Reshaping a minibinder against a GrpB family protein

The binder covers a mostly helical surface on its target, a GrpB family protein from Sphingomonadales, where a strip of nonpolar side chains runs among charged, mainly basic ones. All structures and binding outcomes here are computer predictions, not measurements.

Target sequence: MSEAIELAPYDPHWPNAYAEEAERLSQTLAHALLALHHIGSTSVPGLIAKPVIDMLGEALDLAAVDACKPALANLGYLARGANGIPGRRYFEKRDGAGKRTHHLHIFATSSQEIGRHLTFRDRLRANPALAADYGELKLAILARGIERREDYQQAKADFIARASRAQ

Starting binder: QSASSRNYKRVRIDVHFPPAPDTLSDDELAEIKRLSRRFFRKHGFDAEFVITNLTEENLEAFADDALEKALDLLAEQQ

Predicted structure:
């Protein structure tokens, strides 16, 4: 029961949080990654999101990424393998309290998943009304049921209150 | 057959996950489909969802996939 829905209003510092981590990853994965991108809901201005930075990495050779597991572990990344998506290398980073802060998704450069994620992000960035409707759908799906509906109503109320106060 | 004066484009949306324990109940699945259809109707589509192996752990992935499919459909209307 203690796992409440942790959706938050868009935080304009999320792009900076991405950029800081991207710098660390670029240094650690210099020759394994060809590119790194901010993706997911935190990459879309104005979109309600879990405050977890999702990142998409492009690699020429996933074996080179696998060889970087110890270096990624030193940055706090736990390797999760494909974690249900063929061709993905998935890593989770947590803070000292055990809360997830970053997700790293790496695909080979030939993967159609790269374009899919980037097009998804770019279309939401270009369409604030669609992004808002998607945020509402996500909230509703994650909060279904009586107990989950109560969590959803509270998360929505908290979001609206924060949005009303935020600058 | 429909008496509706409004025509949404009818589409079928398939979302299939690997087999897993603790799939959502029929009532929970119906609620997820209802919410998803409402989202699609806001954007011009009357969607029929066929979903397998939906769990608490893959709900967010489902939502992301549904949005991606909506974006693809909207692009096709151009």

The 78-residue binder lays its second and third helices along target F120, L130, Y134, L137 and I141. Residues numbered above 78 always belong to the target, and the rest are the binder's unless stated. Each mutant is built from and compared with the reference, the best design so far.

1. Q: In the starting design, E31 touches R144, F39 rests against L130, D133, Y134 and L137, and E60 pairs with target K50 and K138. What do E31Q, F39K and E60R do?
A: Predicted binding is far weaker, and no reliable pose emerges. Plausibly, lysine puts a charge into a largely nonpolar patch while arginine repels the two target lysines.

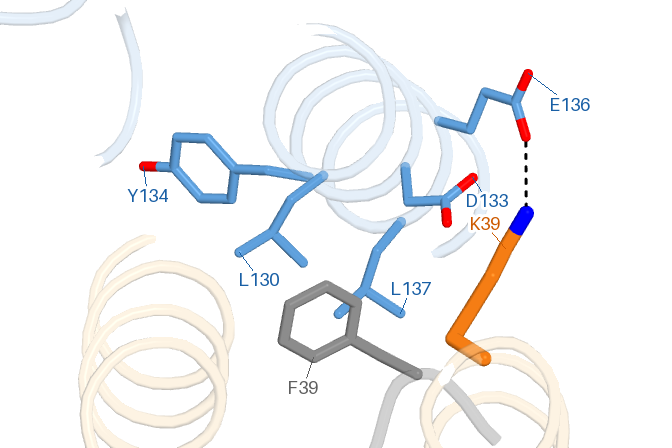
F39K beside target L130, D133, Y134 and L137, with the old side chain gray, the new one orange and target residues blue. These views use one predicted model apiece and draw its polar contacts as dashes; the text follows the consensus of the predictions, so the two can differ.

2. Q: F39 reaches L130 within that patch, and loop residue E56 forms a salt bridge with R148. How do F39Y and E56D fare?
A: The mutant underperforms in silico. D56 keeps the salt bridge, but Y39 loses L130. The added hydroxyl may fit poorly, although neither change is tested alone.

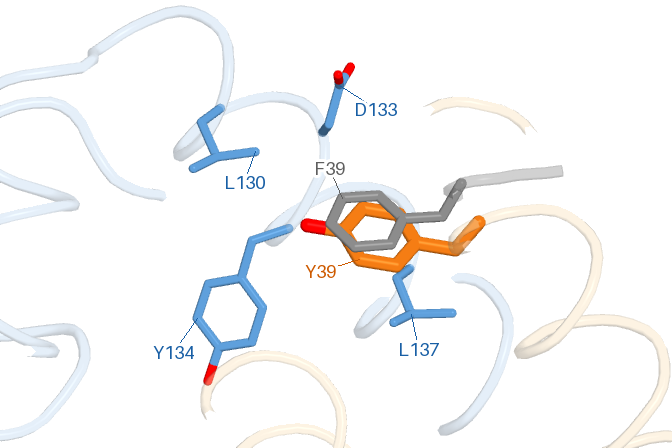
F39Y among target L130, D133, Y134 and L137.

3. Q: Loop residue L24 has no lasting target contact, while L35 in helix 2 leans on A140. What follows from L24A and L35I?
A: The pair is predicted to be neutral and is not kept. I35 still meets A140, suggesting that either aliphatic shape serves, and A24 stays free of the target.

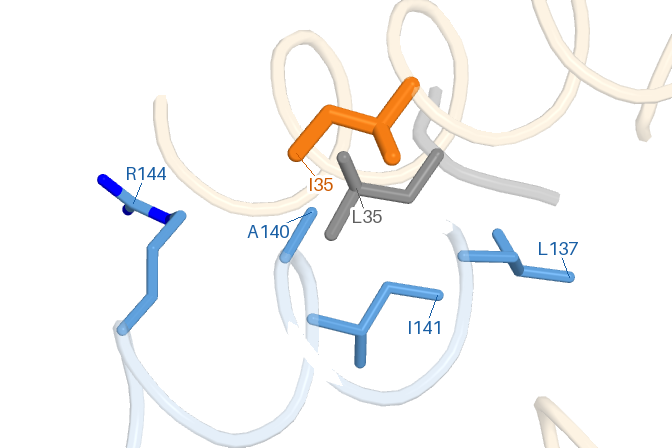
L35I near target L137, A140, I141 and R144.

4. Q: L71 in helix 3 touches F120, R123 and L130. What if L71W accompanies F39Y, in the patch around Y134?
A: This mutant is predicted to bind more weakly. W71 keeps its neighbours but loses a backbone hydrogen bond to R123, and Y39 again misses L130. The binder shifts, perhaps to accommodate the extra bulk, and D64 replaces E60 as the partner of K138.

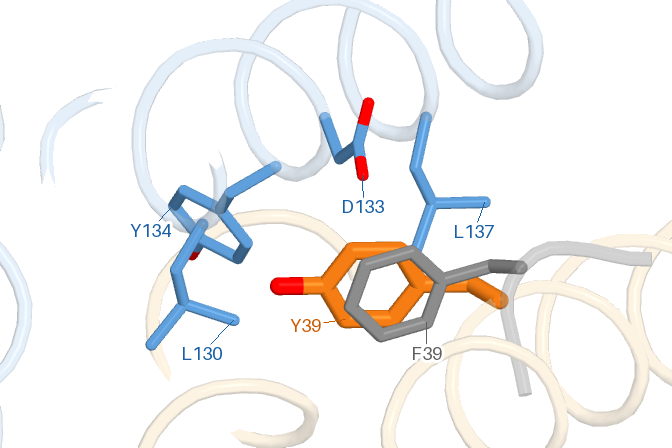
F39Y with target L130, D133, Y134 and L137.

5. Q: F39 and L71 both touch L130, and E56 pairs with R148. What comes of F39I, E56R and L71Q?
A: Together they are predicted to be strongly deleterious, and the binder cannot be placed with confidence. Losing a ring and making a leucine site polar probably erode the packing, while R56 may repel R148.

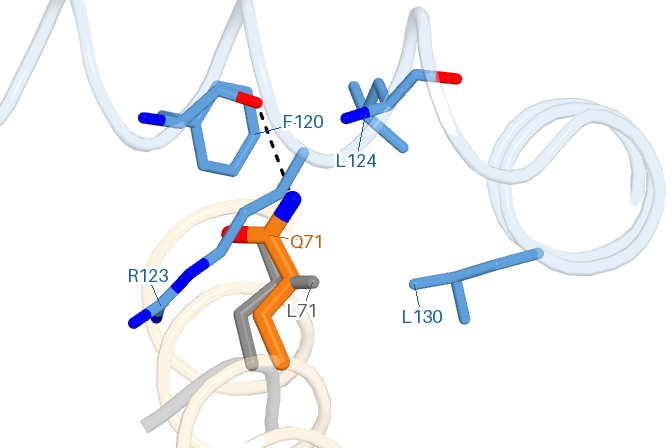
L71Q beside target F120, R123, L124 and L130.

6. Q: What do L24T and E56Q do, replacing an unengaged loop residue and the acidic partner of R148?
A: Predicted binding is about the same, so the reference stays. Q56 trades the salt bridge for contact with G145, T24 remains unengaged, and D64 gains a bridge to K138. The E56 charge appears dispensable.

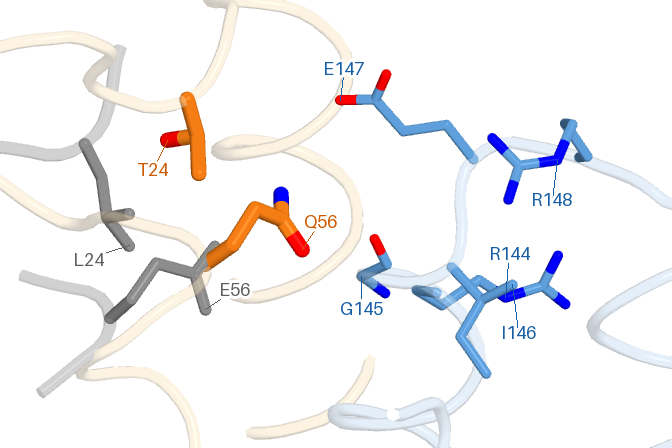
E56Q and L24T with the target stretch from R144 to R148.

7. Q: F39 lies against Y134 and its neighbours, L59 touches I141, and E68 pairs with R116 while touching F120. How about F39M, L59N and E68R?
A: The mutant underperforms badly in silico, with no dependable pose. Likely causes include poorer nonpolar packing at 39 and 59 and repulsion between R68 and R116, but their shares cannot be separated.

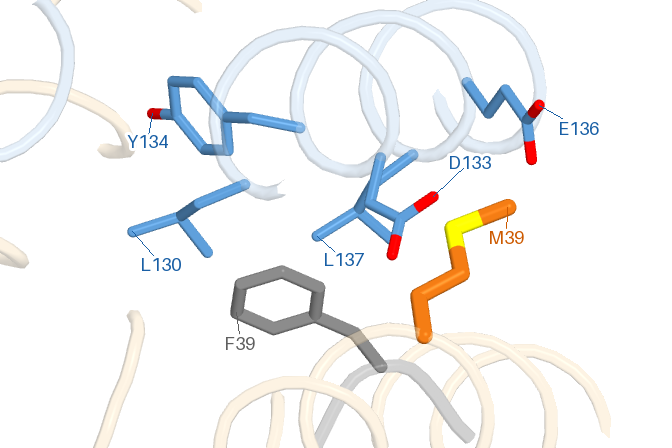
F39M amid target L130, D133, Y134 and L137.

8. Q: E28 rests on R144, and E68 contacts R116 and F120. What is the effect of E28D and E68I?
A: The effect is predicted to be neutral, and neither is carried forward. D28 forms a salt bridge with R144, while I68 keeps F120 but gives up the bridge to R116. Gain and loss may cancel, or both may be small.

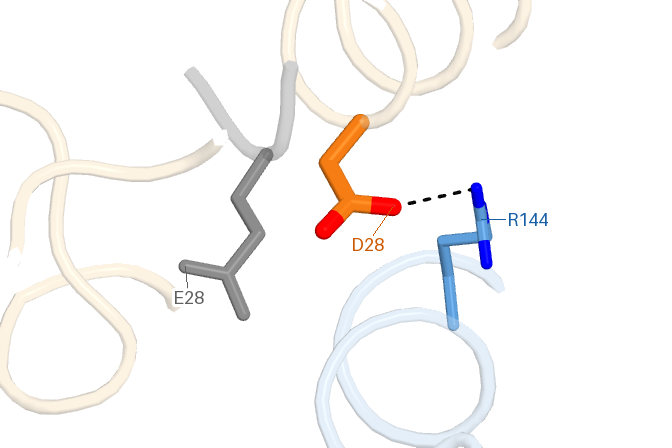
E28D next to target R144.

9. Q: L24 has no regular partner, and S36 in helix 2 only grazes L137 and I141. What happens with L24R and S36E?
A: Binding is predicted to be much weaker. E36 presses on I141, R24 brushes R144 and G145, and binder F62 loses I141. A carboxylate against nonpolar surface is probably costly, though R24 near another arginine could contribute.

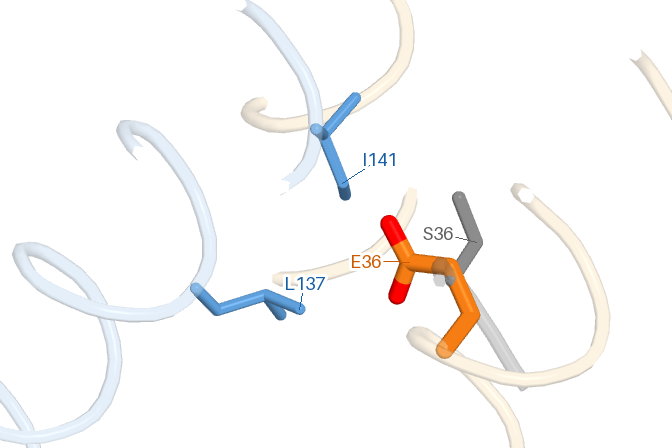
S36E facing target L137 and I141.

10. Q: In the binder's loops, T23 makes no persistent contact and E56 pairs with R148. What do T23V and E56V bring?
A: The mutant is predicted to bind more tightly and becomes the reference. V56 nestles against G145, R148 and R149. D22 and V23 make backbone hydrogen bonds to R148, which L24 and E28 also touch. This broader grip seems to outweigh the E56 salt bridge.

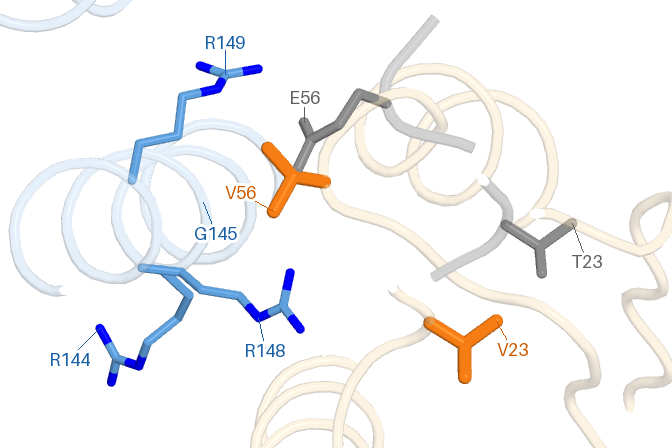
E56V and T23V with target R144, G145, R148 and R149.

11. Q: I32 touches I141 and R144, V56 meets G145, R148 and R149, and A63 in helix 3 touches K138. How do I32L, V56E and A63I compare?
A: They are predicted to be deleterious. I63 reaches Y134, K138, I141 and L142, but L32 loses R144, E56 finds no stable partner, and residues 22 to 24 release R148. Losing that grip may cost more than the added packing repays.

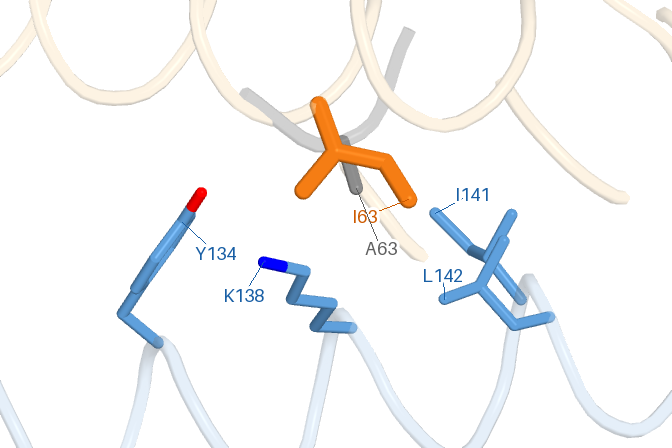
A63I among target Y134, K138, I141 and L142.

12. Q: E60 bridges to target K50 and K138, and E68 to R116. What results from E60Y and E68D?
A: Predicted binding is weaker. Y60 lies on L142, D68 only skims F120, and their salt bridges vanish. Since mutant 8 tolerates losing the R116 bridge, position 60 is the likelier cause, though D68 also packs less well.

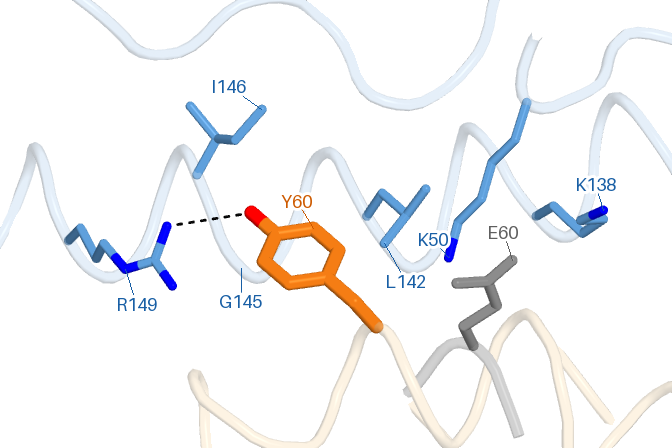
E60Y near target K50, K138 and L142.

13. Q: L67 sits among F120, L124, L130 and Y134, beside the bridge from E68 to R116. What about L67D with E68Q?
A: The mutant is predicted to bind far more weakly, and its pose is uncertain. Aspartate would have to shed water to enter this nonpolar cluster, which probably matters more than neutralizing E68.

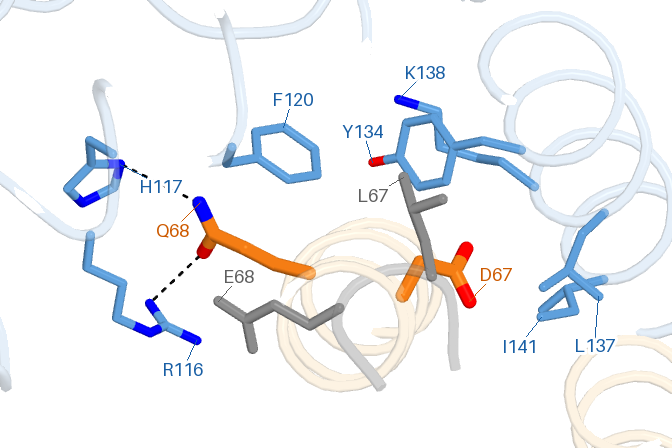
L67D and E68Q with target R116, F120, Y134 and L137.

14. Q: In the reference, E28 pairs with R148, F39 spans L130 to L137, and K42 bridges to D133 and E136. What do E28R, F39L and K42N do?
A: The set is predicted to be highly deleterious. L39 loses Y134, N42 swaps its salt bridges for a hydrogen bond to D133, R28 sits near the like-charged R144, and residues 22 to 24 let go of R148. Any of these could contribute.

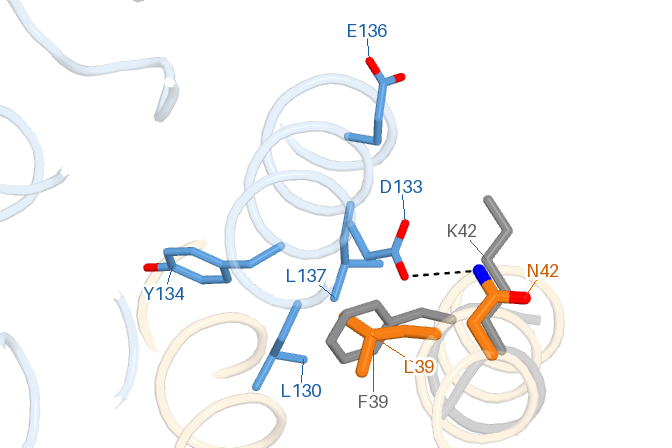
F39L and K42N beside target L130, D133, Y134, E136 and L137.

15. Q: E28 and V56 both contact R148, and L59 touches I141. How do E28R, V56M and L59F fare?
A: The mutant outperforms the reference in silico and replaces it. In a shifted pose, F59 covers K138, I141 and L142, M56 meets L142 and G145, and R28 touches E147 and hydrogen bonds to the R144 backbone. A63 also gains Y134. Wider packing plausibly compensates for residues 22 to 24 releasing R148. E28R also occurs in mutant 14, so its own contribution is unclear.

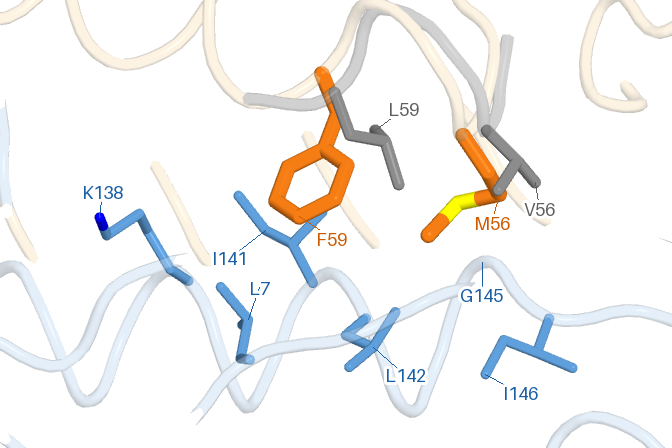
V56M and L59F near target K138, I141, L142 and G145, with the old binder overlaid on the new pose.

Mutant 15 is the best design overall, with far stronger predicted binding than the start and a confidently modelled interface. Relative to the start, it carries T23V, E28R, E56M and L59F.

Final binder: QSASSRNYKRVRIDVHFPPAPDVLSDDRLAEIKRLSRRFFRKHGFDAEFVITNLTMENFEAFADDALEKALDLLAEQQ

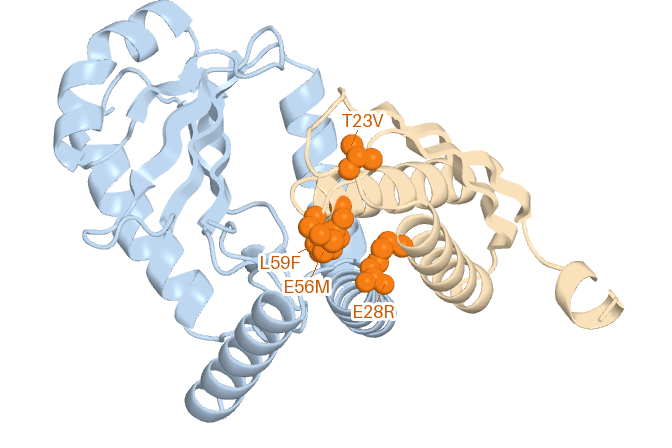
The final complex, with the target pale blue, the binder pale orange and side chains that differ from the start as orange spheres.

The predictions favor a nonpolar core of F39 against target L130, Y134 and L137, with L67 and L71 around F120. Every mutant replacing F39 underperforms, though always alongside other changes. Toward target I141, L142 and G145, they favor combinations with valine or methionine at 56, the best pairing M56 with F59 alongside V23 and R28.

Around that core, the favored design keeps complementary charges: K42 for D133, E60 for K138, E68 for R116 and D72 for R123, although the charge at 68 appears negotiable. The predictions argue against combinations that reverse the acids at 60 or 68, make 59 or 71 polar, or bring charge to the nonpolar strip at 36, 39 or 67.